# Tuning a nanobody against FlgN

The target is the FlgN protein from Eubacteriales, possibly a single domain of it: MNEFQEAIQKMILLFRDLTAIESKMLEAAREKRIGLLENYMTKEQAFIMQLKALEREKDKAQTEAGYQKMSFREILEVLSEEKRGRFLPLFRELSREVQMFQETHEDLTMIVTVNLRQINKRLDGTEGYISRRV

The starting binder is a nanobody (VHH): QVQLQESGGGLVQAGGSLRLSCAASRSISGLSSMNWYRQPPGMQRELVATIRNDGSTNYADSVKGRFTISRDRARNTVYLQMNSLKPEDTGVYYCNAVREALYGGDAFNYWGQGTQVTVSS

Backbone model:
């Protein structure tokens, strides 16, 4: 239970970091600073590896607490009122941070796709090579 | 945050048609569903039509065969084509979008401000 709470708290912080780095990537993409964008993408890979490890940590702690494969809503339904008072704010905070990340990531994906097409159309001799990659 | 804006409401005679539009401020591709609700005078808001991310649809029995929900992903817009309108269809029509939460949290719901539809006999 304590390990599960700690995993949720770590996930909140990690999604904040992911949103922050993707906001920087979004700015770089809007300014068409492709080299800077690629540098941020490389830094983001470390955060993505941390997320994968933390999801395994969360799943293990969730299982050891007796909530294997349960949704946050299902967990709240079986918690004592005291524990519900602690976990409800944490689940809500994590949900907000994940939503913020999802929205930022969707914006980033759209702008990168558009900017890559625009850049490729302005580059004459390399269009065939780039098209095969996308 | 997804912002939704409805348009296309108005006054129409029974038997007529209207098309409602709901424009989203962001891509709708990440949403699990988009929905039309209506609130008749003095009644609770009720679900009218659903379109899910996979394109499947569902309708309230009272409008089945007369109303059609559709979407244009390129314009981030959802439509409600309303045919063979009846006075009972009168009400405020609301656009609703749903985003499924990761890790099994509560879904996020986004609502427009509504557009009035009035069907005269």
């Amino acid at each position: 239970m304590n390990e599960f709470q700690e995993a949720i708290q770590k996930m909140i912080l990690l999604f904040r970091d992911l949103t922050a780095i993707e906001s920087k990537m979004l700015e770089a993409a809007r300014e068409k600073r492709i080299g800077l964008l690629e540098n941020y993408m490389t830094k983001e890979q470390a955060f993505i590896m941390q997320l994968k490890a933390l999801e395994r940590e969360k799943d293990k702690a969730q299982t050891e607490a007796g909530y294997q494969k349960m949704s946050f809503r299902e967990i709240l339904e079986v918690l004592s009122e005291e524990k519900r008072g602690r976990f409800l704010p944490l689940f809500r905070e994590l949900s907000r941070e994940v939503q913020m990340f999802q929205e930022t990531h969707e914006d980033l994906t759209m702008i990168v796709t558009v900017n890559l097409r625009q850049i490729n159309k302005r580059l004459d001799g390399t269009e065939g090579y780039i098209s095969r990659r996308v | 945050q997804v912002q939704l804006q409805e348009s296309g409401g108005g006054l129409v005679q029974a038997g007529g048609s209207l098309r409602l539009s709901c424009a989203a401020s962001r891509s709708i591709s990440g949403l699990s569903s988009m929905n039309w609700y209506r609130q008749p005078p003095g009644m609770q808001r009720e679900l009218v039509a659903t379109i899910r991310n996979d394109g499947s649809t569902n309708y309230a029995d009272s409008v089945k065969g007369r109303f059609t929900i559709s979407r244009d992903r390129a314009r981030n817009t959802v439509y409600l084509q309303m045919n063979s309108l009846k006075p009972e269809d009168t009400g405020v029509y609301y656009c609703n979008a749903v985003r499924e939460a990761l890790y099994g949290g509560d879904a996020f719901n986004y609502w427009g401000q509504g557009t009035q539809v009035t069907v005269s006999s």

The site on FlgN is mostly helical. It mixes hydrophobic residues such as Met11, Phe15, Phe72 and Val98 with polar and charged ones such as Gln99, Gln102, Glu103 and Glu106. Numbering runs sequentially along each chain and does not follow an antibody scheme.

All structures and binding changes here are computed predictions, unchecked by experiment. Each step mutates the incumbent, the best design so far. At first that is the starting nanobody, which cannot be placed on the target with confidence.

Step 1. Two mutations in the binder's CDR3 loop, arginine 99 to lysine and tyrosine 103 to isoleucine, are together predicted to diminish binding. One keeps a positive charge, and the other trades an aromatic ring for a branched hydrocarbon. Neither design has a reliable pose, so contacts cannot explain the result, and the pair is dropped.

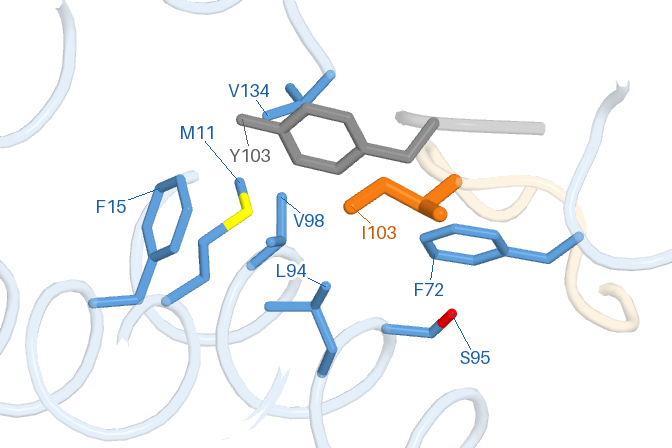
Tyrosine 103 to isoleucine near target Met11, Phe15, Phe72 and Val98, with the old side chain gray, the new one orange and target residues blue. In every panel, a dashed line is a polar contact in that particular model; the text follows the consensus of the predictions, so the two can differ.

Step 2. Changing aspartate 106 to lysine in CDR3 is predicted to diminish binding. The mutation reverses a charge, but with the nanobody's placement uncertain before and after, no particular interaction can be blamed. The starting design remains the incumbent.

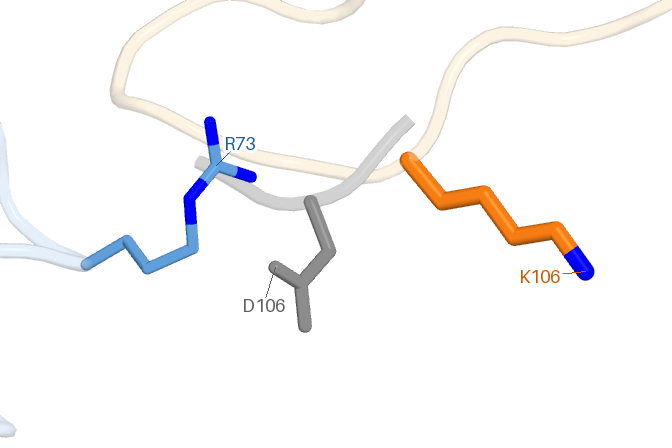
Aspartate 106 to lysine, with target Arg73.

Step 3. Tyrosine 103 to glycine and phenylalanine 108 to tyrosine, both in CDR3, diminish predicted binding. One ring disappears and another gains a hydroxyl group. There is still no trustworthy pose to show which change matters, and neither is kept.

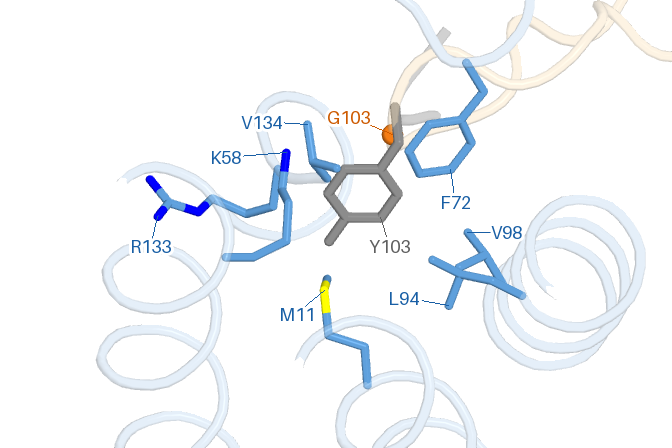
Tyrosine 103 to glycine, with target Met11, Phe72, Leu94 and Val98.

Step 4. Leucine 102 to isoleucine, paired with tyrosine 103 to isoleucine, is predicted to boost binding greatly. The nanobody now has a well-defined pose. Its Ile102 rests against target Phe15, Phe101 and Gln102, with a backbone hydrogen bond to that glutamine. Its Ile103 nestles among target Met11, Phe15, Glu55, Leu94 and Val98. This largely oily surface plausibly suits compact hydrocarbon side chains. Still, the two mutations arrive together, and Ile103 was not enough with a different partner in step 1. Both are carried forward.

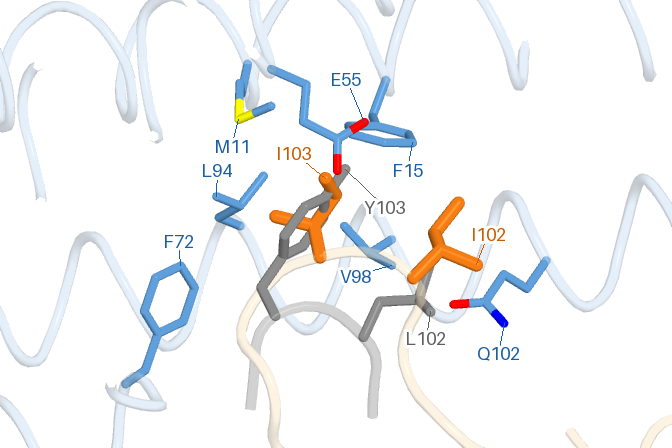
Leucine 102 and tyrosine 103 each changed to isoleucine, with target Met11, Phe15, Val98 and Gln102.

Step 5. In CDR1, serine 27 to alanine is predicted to diminish binding sharply. The serine only grazes target Glu106 and Met110, yet without its hydroxyl the nanobody can no longer be placed reliably. Such light contact does not explain so large an effect. Ser27 stays.

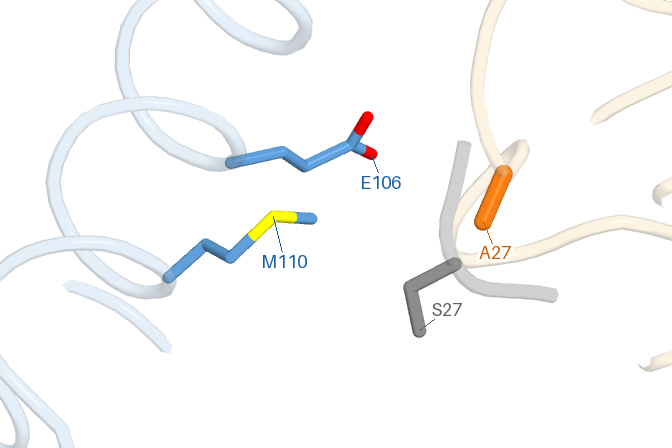
Serine 27 to alanine, with target Glu106 and Met110.

Step 6. Mutating glutamate 100 to lysine in CDR3 boosts predicted binding. Either residue hydrogen-bonds to target Gln102 through its backbone, and the one new contact lies elsewhere, where binder Ser27 settles against target Glu106. A positive charge may suit a site that includes acidic residues, although no new salt bridge supports that inference. Lys100 joins the incumbent.

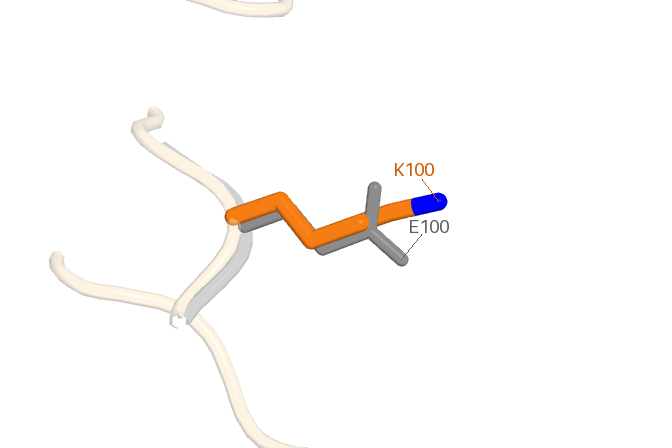
Glutamate 100 to lysine, with no target residue near enough to draw.

Step 7. Asparagine 53 to serine, in CDR2, leaves predicted binding essentially unchanged. Neither side chain makes lasting contact with FlgN, which probably explains why one small polar residue can stand in for the other. The incumbent keeps Asn53.

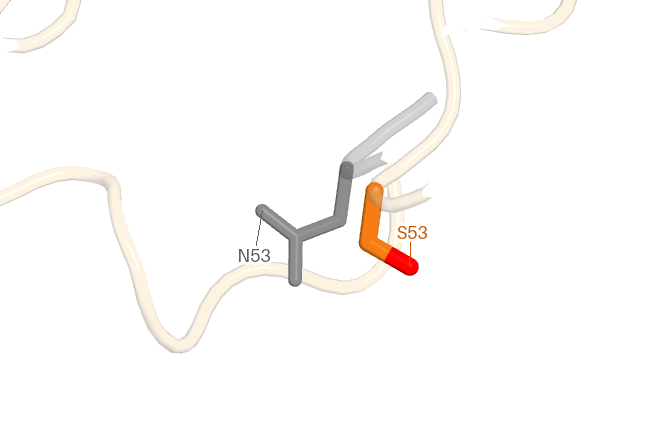
Asparagine 53 to serine, with no target residue within drawing range.

Step 8. Returning isoleucine 102 to leucine makes little difference to predicted binding. Leucine preserves the contacts with target Phe15, Phe101 and Gln102 and also reaches Tyr129, Ile130 and Arg133, while binder Ser27 meets target Met110. Extra contacts, then, need not mean a better design. The tie suggests that position 103 drove much of step 4, though the background now includes Lys100. Ile102 is retained.

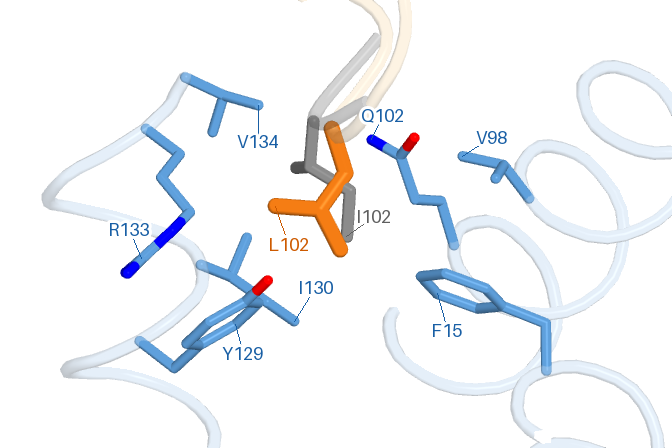
Isoleucine 102 to leucine, with target Phe15, Gln102, Tyr129, Ile130 and Arg133.

Step 9. Glycine 30 to valine in CDR1 and arginine 99 to lysine in CDR3 are jointly predicted to boost binding. Both sit beside target Glu106. Val30 leans on it where glycine made a backbone hydrogen bond, and Lys99 keeps arginine's salt bridge to it while giving up contact with target Gln102. Binder Arg26 gains its own bridge to Glu106. In exchange, binder Ser27 lets go of that glutamate, and binder Tyr110 loses a hydrogen bond to target Glu103. Better charge pairing may outweigh these losses, but neither mutation can take sole credit. Both enter the incumbent.

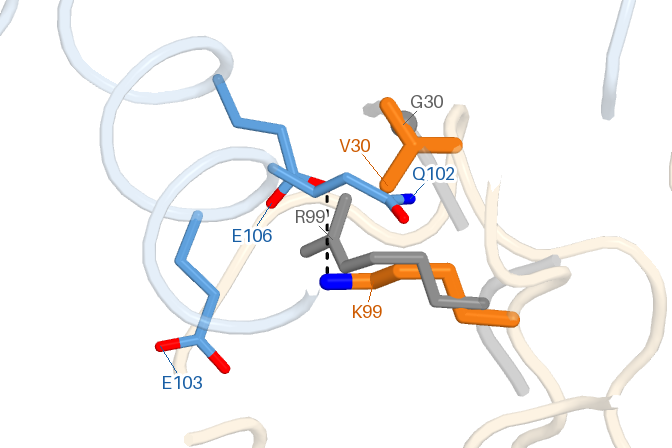
Glycine 30 to valine and arginine 99 to lysine, with target Gln102, Glu103 and Glu106.

Step 10. With isoleucine 103 to serine and aspartate 106 to leucine, predicted binding is greatly diminished. In the incumbent, Ile103 sits against target Met11, Phe15, Glu55, Phe72 and Val98, while binder Asp106 hydrogen-bonds to target Ser71 and the backbone of Arg73. The variant has no dependable pose. It puts a polar group where a hydrocarbon was packed and a hydrocarbon where hydrogen bonds formed, so either mismatch could be responsible. Both mutations are discarded.

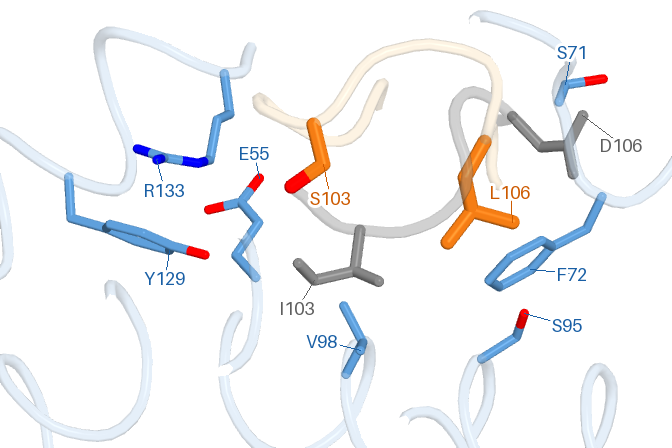
Isoleucine 103 to serine and aspartate 106 to leucine, overlaid on the incumbent's pose, with target Glu55, Ser71, Phe72 and Val98.

Step 11. Isoleucine 102 to histidine is predicted to diminish binding steeply. Histidine adds hydrogen bonds with target Ile130 and Arg133, and binder Ile103 picks up target Leu94. However, the contacts that isoleucine made with target Phe15, Phe101 and Tyr129 vanish. Since leucine is tolerated here, the likely lesson is that this aromatic patch prefers a nonpolar partner, and new hydrogen bonds do not compensate. Ile102 remains.

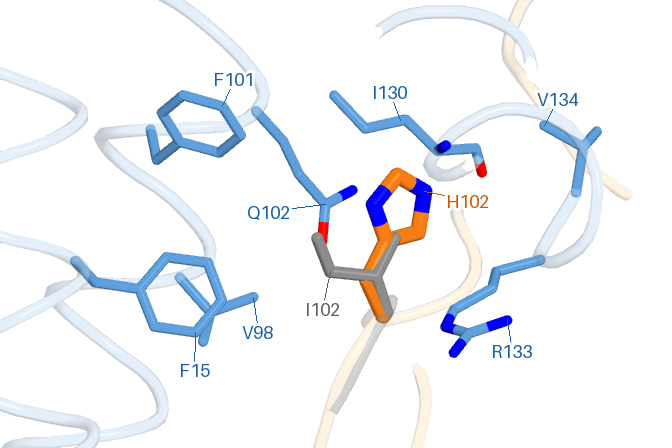
Isoleucine 102 to histidine, with target Phe15, Phe101, Gln102, Ile130 and Arg133.

Step 12. Switching valine 30 to arginine in CDR1 diminishes predicted binding. Arg30 still lies against target Glu106 and forms a salt bridge with target Glu127, but binder Arg26 loses its bridge to Glu106. The long, charged newcomer may disturb a more useful pairing than the one it creates. The incumbent holds on to Val30.

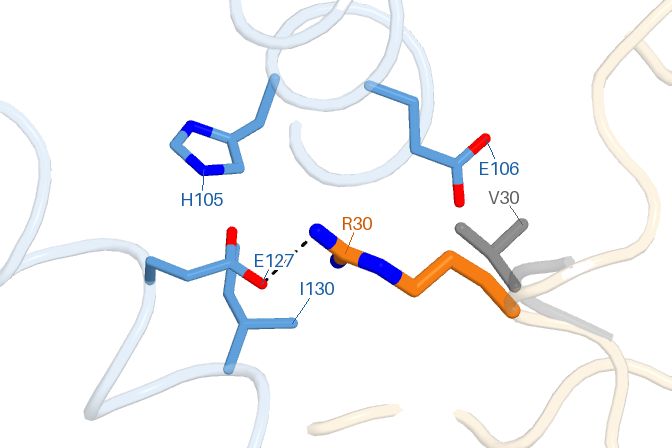
Valine 30 to arginine, with target His105, Glu106, Glu127 and Ile130.

Step 13. Lysine 99 to tyrosine is expected to diminish binding by a wide margin. Tyrosine touches target Gln99 and hydrogen-bonds to Gln102, but a neutral ring cannot replace lysine's salt bridge to target Glu106. Among other rearrangements, binder Arg26 moves its bridge from Glu106 to target Glu103, and binder Gln1 loses its backbone hydrogen bond there. Stripping Glu106 of both positive partners is a plausible cause, and Lys99 stays.

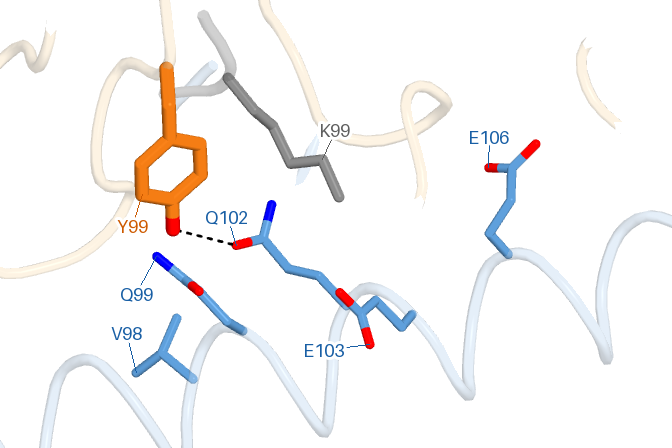
Lysine 99 to tyrosine, with target Gln99, Gln102, Glu103 and Glu106.

Step 14. Phenylalanine 108 to leucine, in CDR3, strongly diminishes predicted binding. The ring lies across target Ser95, Val98 and Gln99, whereas leucine reaches only Gln99. Binder Ile102 and Ile103 gain contacts with target Val98 and Leu94, respectively, without making up the difference. Hydrophobicity alone seems insufficient here, perhaps because it takes a broad, flat ring to cover this stretch of helix. Phe108 is kept.

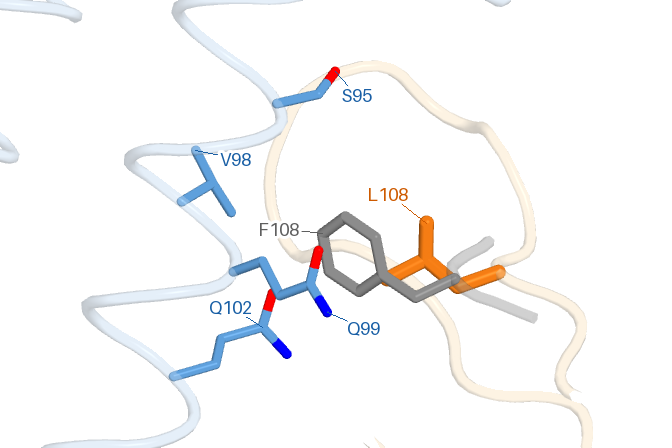
Phenylalanine 108 to leucine, with target Ser95, Val98, Gln99 and Gln102.

Step 15. Two reversions, lysine 100 to glutamate and isoleucine 102 to leucine, are predicted to diminish binding. Both positions keep their backbone hydrogen bonds to target Gln102. Binder residue 100 shifts its contact from target Val134 to Arg133, while Leu102 loses target Phe15 and Tyr129 and adds a backbone hydrogen bond to Arg133. Steps 6 and 8 point to glutamate as the likelier cause, although leucine may also cost something in this background. Neither is adopted.

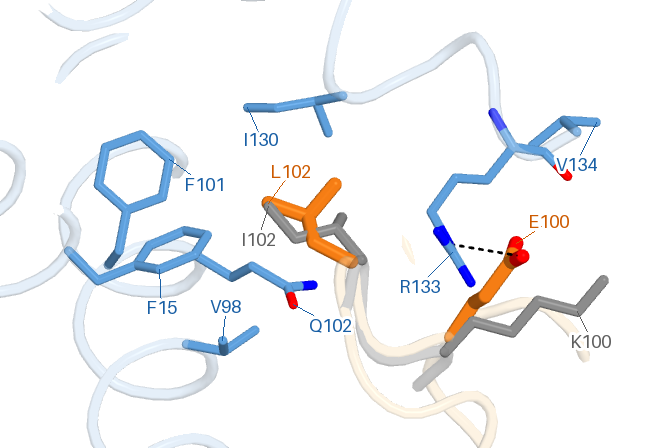
Lysine 100 to glutamate and isoleucine 102 to leucine, with target Phe15, Gln102, Arg133 and Val134.

Step 16. Changing isoleucine 103 to leucine is predicted to diminish binding severely. Isoleucine fits among target Met11, Phe15, Glu55, Phe72 and Val98, but the leucine variant has no reliable placement. The two side chains are the same size and differ in where they branch, so this pocket appears to select for shape as well as oiliness. Ile103 stands.

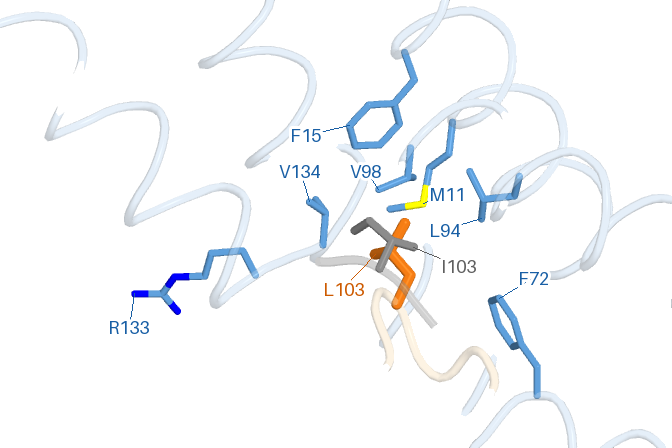
Isoleucine 103 to leucine, with target Met11, Phe15, Phe72 and Val98.

Step 17. At the end of CDR3, tyrosine 110 to threonine greatly diminishes predicted binding. Tyrosine hydrogen-bonds to target Gln99, while threonine makes no persistent contact. Both carry a hydroxyl, but threonine is probably too short to deliver it, and the ring may also help support the loop. The mutation is dropped.

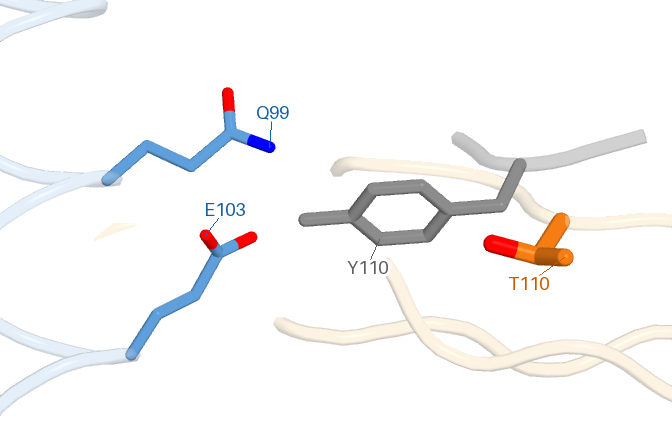
Tyrosine 110 to threonine, with target Gln99 and Glu103.

The best design overall is the incumbent from step 9: QVQLQESGGGLVQAGGSLRLSCAASRSISVLSSMNWYRQPPGMQRELVATIRNDGSTNYADSVKGRFTISRDRARNTVYLQMNSLKPEDTGVYYCNAVKKAIIGGDAFNYWGQGTQVTVSS

It carries glycine 30 to valine, arginine 99 to lysine, glutamate 100 to lysine, leucine 102 to isoleucine and tyrosine 103 to isoleucine. Its interface is modelled with confidence, and it is predicted to bind far better than the starting nanobody.

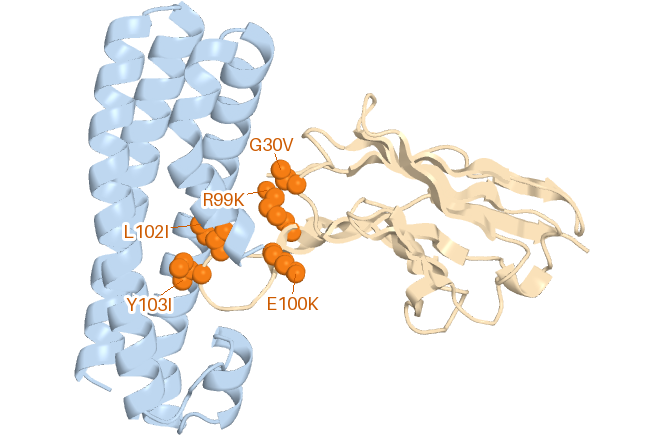
The whole final complex, with the target pale blue, the binder pale orange and side chains that differ from the start as orange spheres.

For this target, the predictions favor a binder whose CDR3 fits closely into the hydrophobic surface around FlgN's Phe15, Phe72 and Val98. That means isoleucine at binder position 103, isoleucine or possibly leucine at 102, and a phenylalanine ring at 108. Hydrogen bonds surround this core, from binder Asp106 to target Ser71 and Arg73, from binder Tyr110 to target Gln99, and from the loop's backbone to target Gln102 and Phe72.

The predictions also favor positive charge facing the target's acidic stretch, with binder Lys99 and Arg26 both paired with target Glu106. Elsewhere on the binder, lysine is preferred to glutamate at 100, valine to arginine at 30 and, in the background tested, serine to alanine at 27. They argue against polar residues in the hydrophobic core, different branching at 103, smaller side chains at 108 or 110, and new contacts that cost a salt bridge to target Glu106.